User: A helix-borne methionine sits in the patch of Thioalkalivibrio barstar that this nanobody faces. How does the binder meet it?

Target: MPPPADPSTLPDWLAGPEPLLELPGGSDPAAVLDALRHGSLDAQHVDLVGVADKAMLLDRLHQALGFGAWFGFNWDALEEALFGPENRSGPERVLVVTGFEGFRERDPAAAEVFVDILRTVARTPGSGLRGAVLVH

Starting nanobody: EVQLVESGGGVVQPGGSLRLSCAASGFSISTYSMYWYRQAAGIERELIASIFASDITTYVDSVKGRFTISRDNSENTMYLQMNSLRAEDTGLYYCAAYRQAGFSSLLYWGQGTLVTVSS

The two are predicted to dock like this:
Amino acid sequence: MPPPADPSTLPDWLAGPEPLLELPGGSDPAAVLDALRHGSLDAQHVDLVGVADKAMLLDRLHQALGFGAWFGFNWDALEEALFGPENRSGPERVLVVTGFEGFRERDPAAAEVFVDILRTVARTPGSGLRGAVLVH
Amino acid sequence: EVQLVESGGGVVQPGGSLRLSCAASGFSISTYSMYWYRQAAGIERELIASIFASDITTYVDSVKGRFTISRDNSENTMYLQMNSLRAEDTGLYYCAAYRQAGFSSLLYWGQGTLVTVSS
């Protein structure tokens, strides 16, 4: 018997350990946000439509996630900011990312680094980040 | 009503200069990240310059050193100074303004201004 396929649905993903889920085109981002919030997660929307490079990605994340004026607009600052505030006691966070495929086509190196940072933070105990849902 | 209106396009010889304006109404540009895109015939629209709400500016390699993006919040207007123009700079130039407002994205586009660089 072959091993089970990687999770491809939101409920299966939530039940497993994987930081990232890619949903196919035609999925409704608002419905994904609502489902995650019904599941008691802090779902945050990150809109990458039209994003062409690292600098624009970091600006979108700065705005979407409410980083302070201290944000340094580099990969190390992003990783630090994604760990969130100390003493966080709220629900785990999930990023719902739209427009990722277009961004990856325009700047594949920056897209790879972004995904690697998301995985690293989500896999770190105590970070408060469950992961990200990429809605294509 | 929210509106972005580009102006300043025209016909210029190679090596010439133009200054584009993007006048905003219905919102204040001071809290938005703003962009210039260009579109040559038959090609998808490409980002060429950005000025973020933080006033950090970025440029694609093909325009670095020749183009300067700026904004005047008191006039609610963004600018693109284009120097040393080349034939490949020919196209429609669009401004855009973006802000994340809570769970919503606000993205506005202008209608474009035509720049033609020809000898």

Model: Binder Tyr35 and Phe52 both rest against that methionine, Met56. Nearby, binder Ser33 hydrogen-bonds to target Asp59 and Gln63. Numbering is sequential along each chain and follows no antibody scheme. All structures and binding changes here are computed, with none confirmed by measurement.

User: Is the T31E+Y32F+S54A+Y98F variant predicted to bind more strongly?

Model: No, it is predicted to bind far more weakly. In the parent, the best design so far, Tyr98 lies against target Arg60 and Gln63, Ser54 grazes target Phe73, and Thr31 and Tyr32 make no lasting contact. The variant has no reliable pose, leaving the cause open.

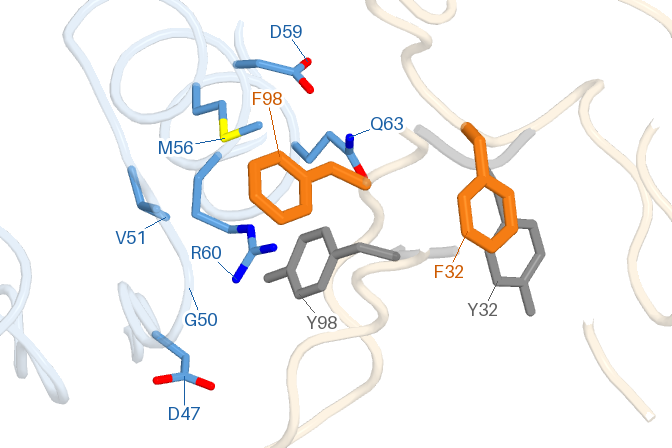
Y98F and Y32F with target Asp59, Arg60 and Gln63; old side chains are gray, new ones orange and target residues blue. Here and below, any dashes link polar atoms that lie close in one sampled model; the text goes by what most predictions agree on, which may be fewer bonds.

User: How would you describe the impact of Y35R+S54T+I56Y+F103M?

Model: Strongly negative, by prediction. Binder Tyr35, Ile56 and Phe103 originally meet target Met56, Phe73 and Arg37, respectively. A charged arginine may suit the methionine poorly, though this round cannot isolate that.

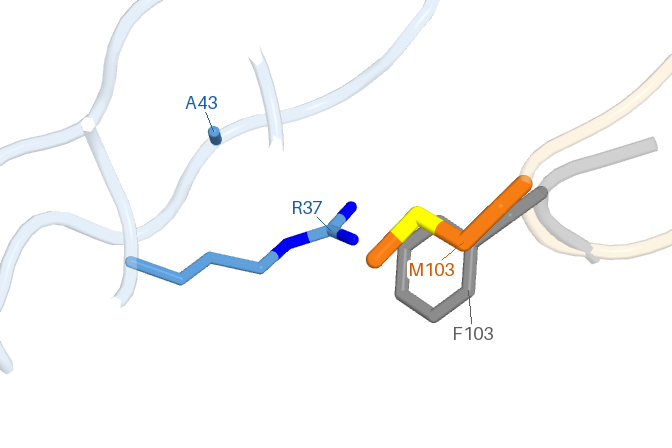
F103M overlaid on the parent's pose, with target Arg37 and Ala43.

User: Suppose someone swaps in Y35L+F52I+Y98K+Q100Y. Is that an upgrade?

Model: No, a large predicted downgrade. The binder gives up rings that cover the target helix from Ala55 to Gln63, along with the Gln100 side chain that hydrogen-bonds to target His45's backbone. Either loss could matter.

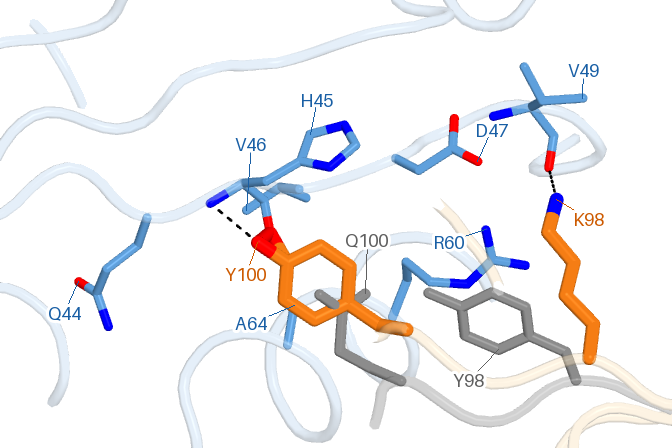
Q100Y and Y98K with target His45, Asp47 and Arg60.

User: Verdict on Y35V+I56Q+R99G+S105Q?

Model: Highly detrimental, as modelled. Valine may fall short of target Met56, and glutamine offers target Phe73 a more polar partner. Binder Ser105's hydrogen bond to target Asp47 is also at stake, while Arg99 only brushes the target.

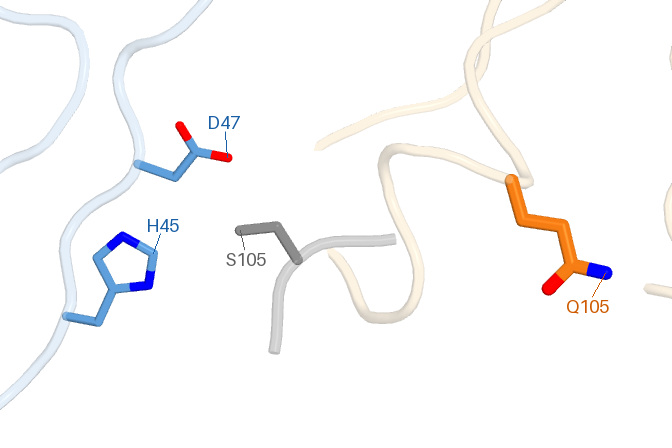
S105Q overlaid on the parent's pose, with target His45 and Asp47.

User: Is Y98S+R99N expected to bind more strongly?

Model: No, much weaker binding is expected. Serine probably cannot replace the broad surface that binder Tyr98, in CDR3, lays against target Arg60 and Gln63, although losing Arg99 may contribute.

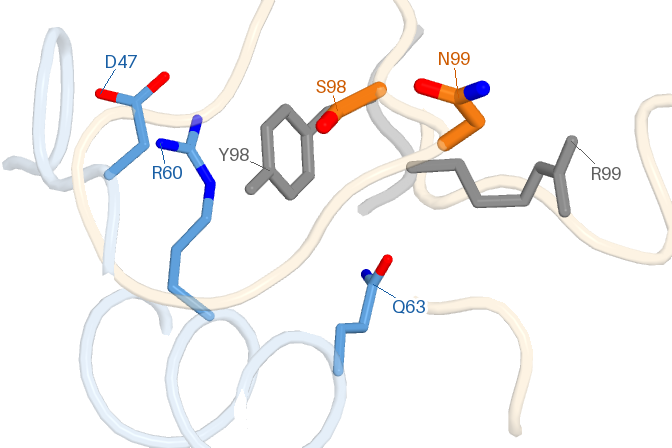
Y98S and R99N overlaid on the parent's pose, with target Arg60 and Gln63.

User: What impact does Y98E+F103W have?

Model: A sharply negative one, in the prediction. Glutamate could in principle pair with target Arg60, but no dependable pose emerges. The lost ring at binder position 98 or the bulkier one near target Arg37 might be responsible.

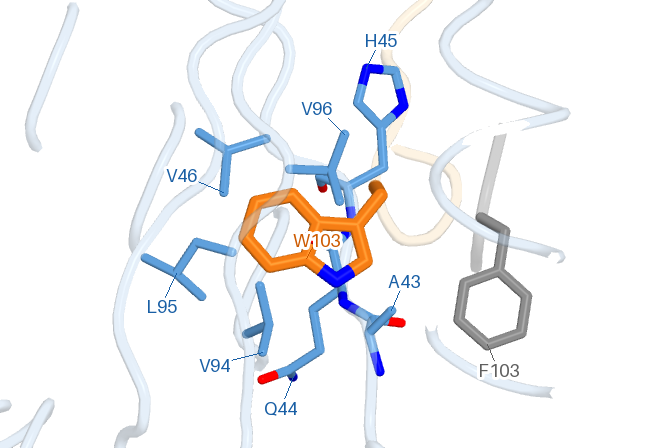
F103W overlaid on the parent's pose, with target Ala43, Gln44 and His45.

User: Would F52H+Y98S be an upgrade?

Model: No, a steep computed downgrade. Binder Phe52 covers target Ala55, Met56 and Asp59, and Tyr98 continues along that helix. Making both smaller and more polar plausibly erodes this packing.

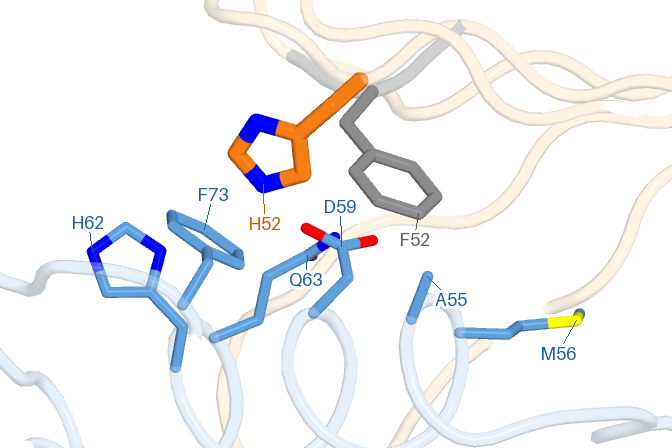
F52H overlaid on the parent's pose, with target Ala55, Met56 and Asp59.

User: And the verdict on Y98I+F103Y?

Model: Predicted to be very detrimental, so the starting design remains the parent. Branched isoleucine may fit target Arg60 and Gln63 less well than a flat ring, but the added hydroxyl near target Arg37 could also interfere.

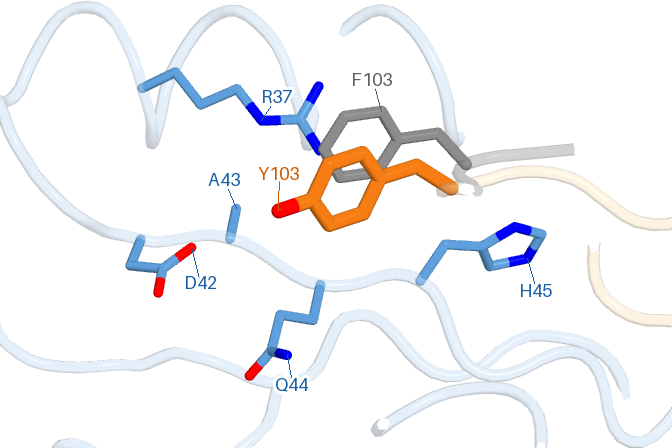
F103Y overlaid on the parent's pose, with target Arg37 and His45.

User: Is Y98F+F103I predicted to bind more strongly?

Model: Yes, it is predicted to, and it becomes the parent. Binder Phe98 keeps the contacts with target Arg60 and Gln63, suggesting that the hydroxyl is dispensable. Binder Ile103 only skims target Arg37 and His45, while Gln100 gains a hydrogen bond to target Asp47's backbone. Neither replacement can take sole credit.

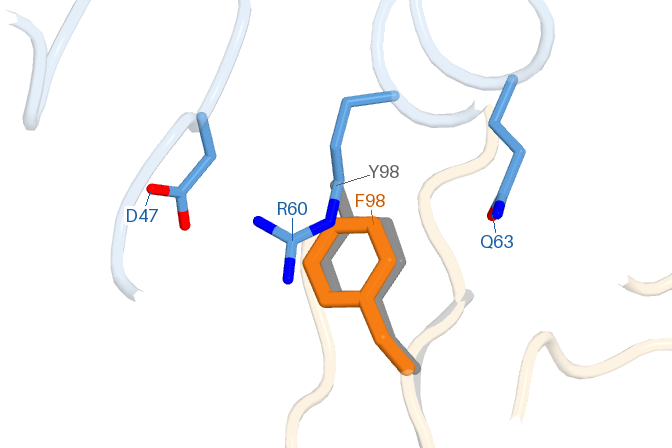
Y98F with target Asp47, Arg60 and Gln63.

User: How does A101I+L107Y affect binding?

Model: Positively, by prediction, and both replacements carry forward. Binder position 101 has no persistent contact before or after, while Tyr107 lightly reaches target Val49 and Arg60, unlike leucine. Binder Tyr37 loses its hydrogen bond to target Gly50's backbone, and binder Leu47 its packing against target Ala52. The contacts do not readily explain the gain.

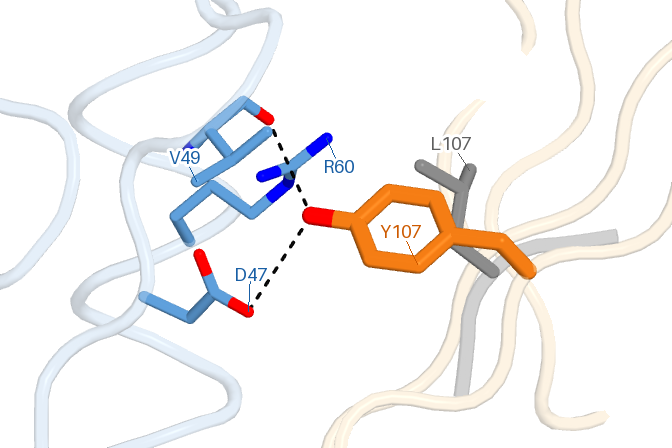
L107Y with target Asp47, Val49 and Arg60.

User: Suppose F52L+A53Y+F98H+Y107K goes in. An upgrade?

Model: No, a major modelled downgrade. Both binder phenylalanines on the target helix change. Tyrosine may also crowd target Asp59, which binder Ala53 just reaches, and lysine may repel target Arg60.

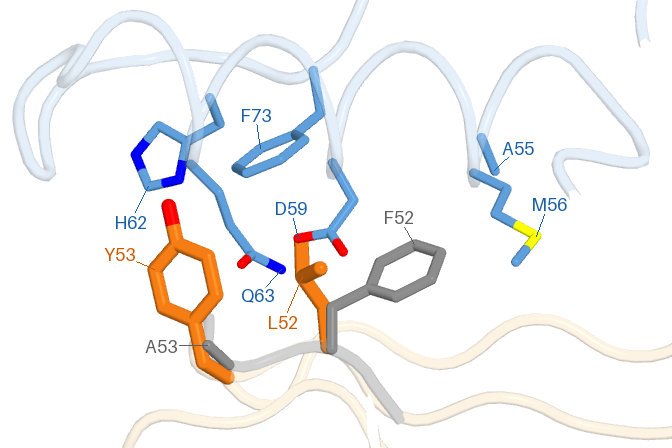
F52L and A53Y overlaid on the parent's pose, with target Met56 and Asp59.

User: Your verdict on S33R+Y35G+G102R+Y107R?

Model: Severely detrimental, as computed. The binder loses Ser33's hydrogen-bonding hydroxyl and Tyr35's cover for target Met56. Long, positive arginines also replace light contacts near target His45 and Arg60, where they may fit poorly.

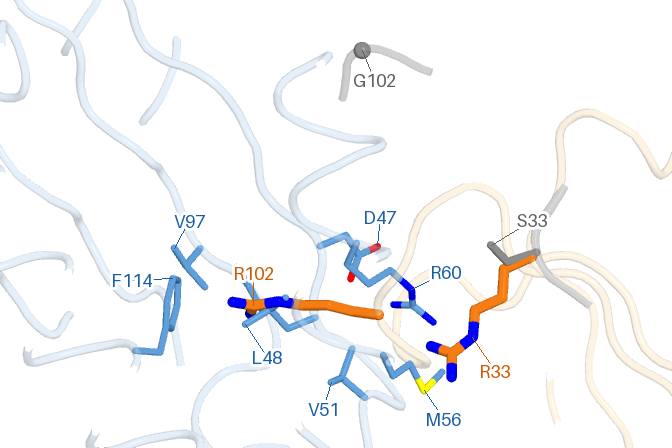
S33R and G102R overlaid on the parent's pose, with target Asp47, Met56 and Arg60.

User: Is I56L+Y107F expected to bind more tightly?

Model: No, weaker binding is expected. Binder Leu56 still meets target Phe73, Phe107 settles against target Val49, and Leu47 regains target Ala52. These contacts do not explain the decline; the altered branching or missing hydroxyl might.

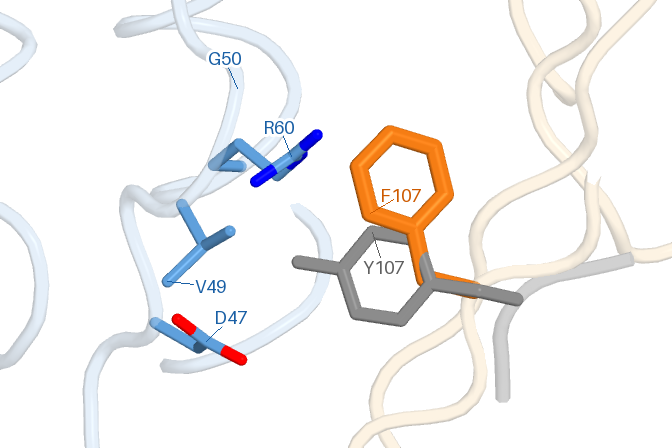
Y107F with target Asp47, Val49 and Arg60.

User: What is the impact of S33Y+F52Y+T58L+Y107S?

Model: Heavily negative, in the prediction. Tyrosine may be too large where binder Ser33 bonds to target Asp59 and Gln63. However, the neighbouring Phe52 also changes, as do residues grazing target Ala55 and Val49, and no trustworthy pose separates the effects.

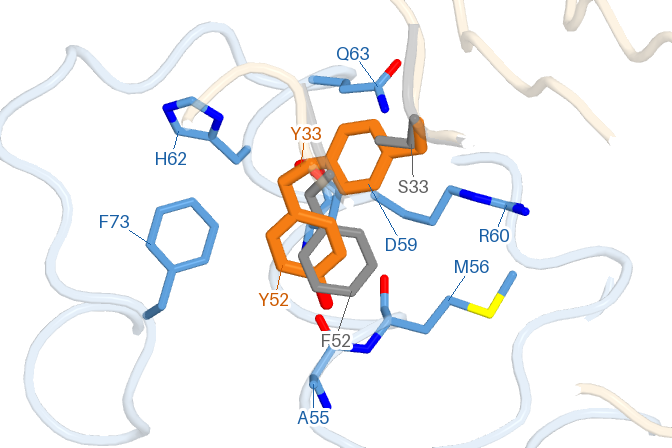
F52Y and S33Y overlaid on the parent's pose, with target Met56, Asp59 and Gln63.

User: Would swapping in Y32F+T57I+T58S+S104L be an upgrade?

Model: Yes, a predicted upgrade, giving a new parent. Binder positions 32, 57 and 104 still lack stable contacts, and Ser58 brushes target Ala55 just as threonine does. Binder Tyr107 now packs against target Val49, while Ile103's backbone loses a hydrogen bond to target His45. The benefit may be indirect. With Y32F and Y98F both accepted, suspicion for the first round shifts toward T31E or S54A, though the background differs.

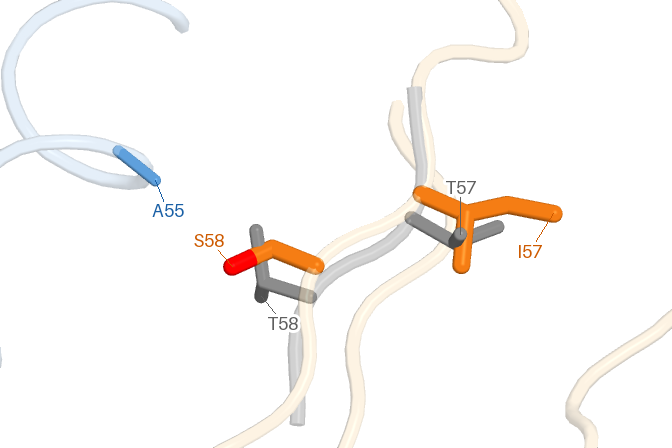
T58S and T57I with target Ala55.

User: Verdict on S33Y+F52R?

Model: Predicted to be deeply detrimental. Binder Ser33 and Phe52 both meet target Asp59. Arginine might seem a good partner for that acid, but added bulk at 33 and lost packing at 52 plausibly outweigh any attraction.

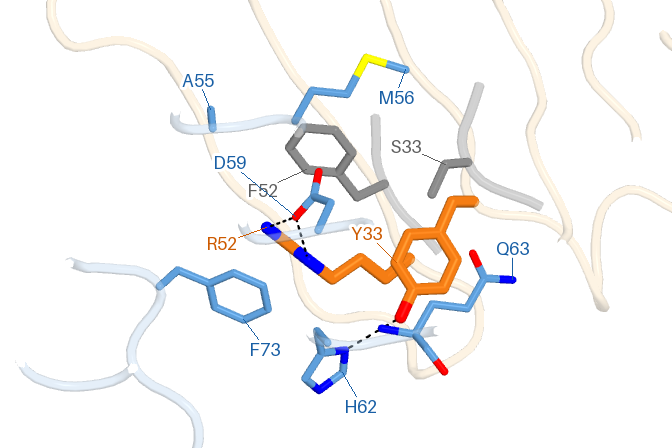
F52R and S33Y with target Met56, Asp59 and Gln63.

User: Is S54V+I56D+S58R+S105R predicted to bind more strongly?

Model: No, the prediction is far weaker binding. In the parent, Ser54 and Ile56 lean on target Phe73, a ring that probably makes a poor neighbour for aspartate. The arginines may also crowd the spaces that small serines occupy beside target Ala55 and Asp47.

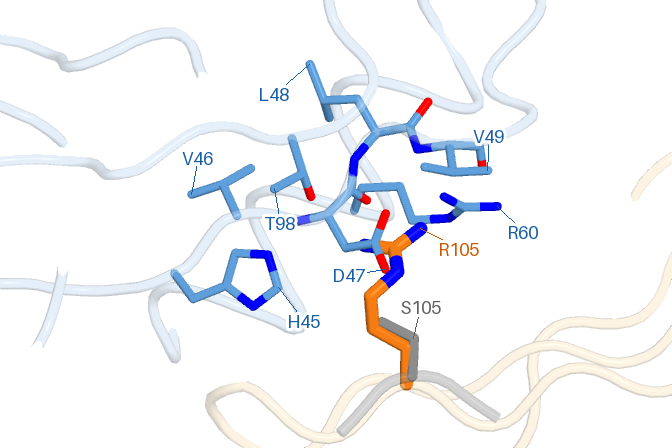
S105R overlaid on the parent's pose, with target His45, Asp47 and Arg60.

User: Which design comes out best overall?

Model: The one carrying Y32F+T57I+T58S+Y98F+A101I+F103I+S104L+L107Y. It is predicted to bind far better than the start, with a confidently modelled interface.

Final nanobody: EVQLVESGGGVVQPGGSLRLSCAASGFSISTFSMYWYRQAAGIERELIASIFASDIISYVDSVKGRFTISRDNSENTMYLQMNSLRAEDTGLYYCAAFRQIGILSLYYWGQGTLVTVSS

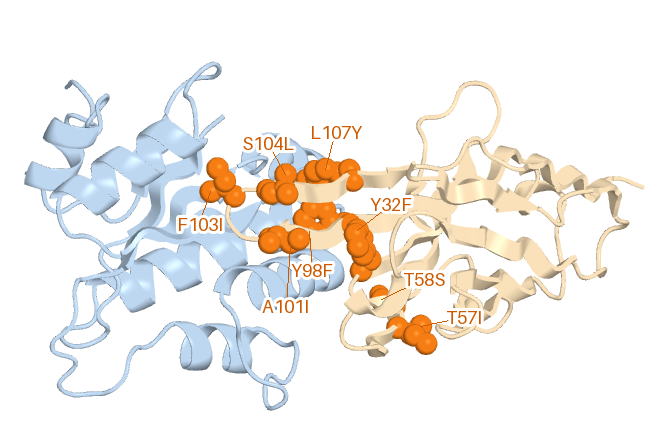
The final complex, with the target pale blue, the binder pale orange and side chains that differ from the start as orange spheres.

User: So what does this target want from a binder?

Model: The predictions favor aromatic rings along its helix: binder Tyr35 and Phe52 around target Met56, and binder Phe98 against target Arg60 and Gln63. They also favor keeping the binder's small Ser33 for hydrogen bonds to target Asp59 and Gln63, and its Ser54 and nonpolar Ile56 beside target Phe73.

The target's strand and adjoining loop appear to suit polar partners. Binder Gln100 hydrogen-bonds to the backbone of target His45 and Asp47. Binder Ser105 and Tyr107 both bond to Asp47, and Tyr107 also packs against target Val49 and bonds to its backbone.

The predictions disfavor variants with bulk at binder position 33, with nonaromatic residues at 35, 52 or 98, or with charge at 56 or 107. Because every round combines replacements, each of these preferences remains an inference.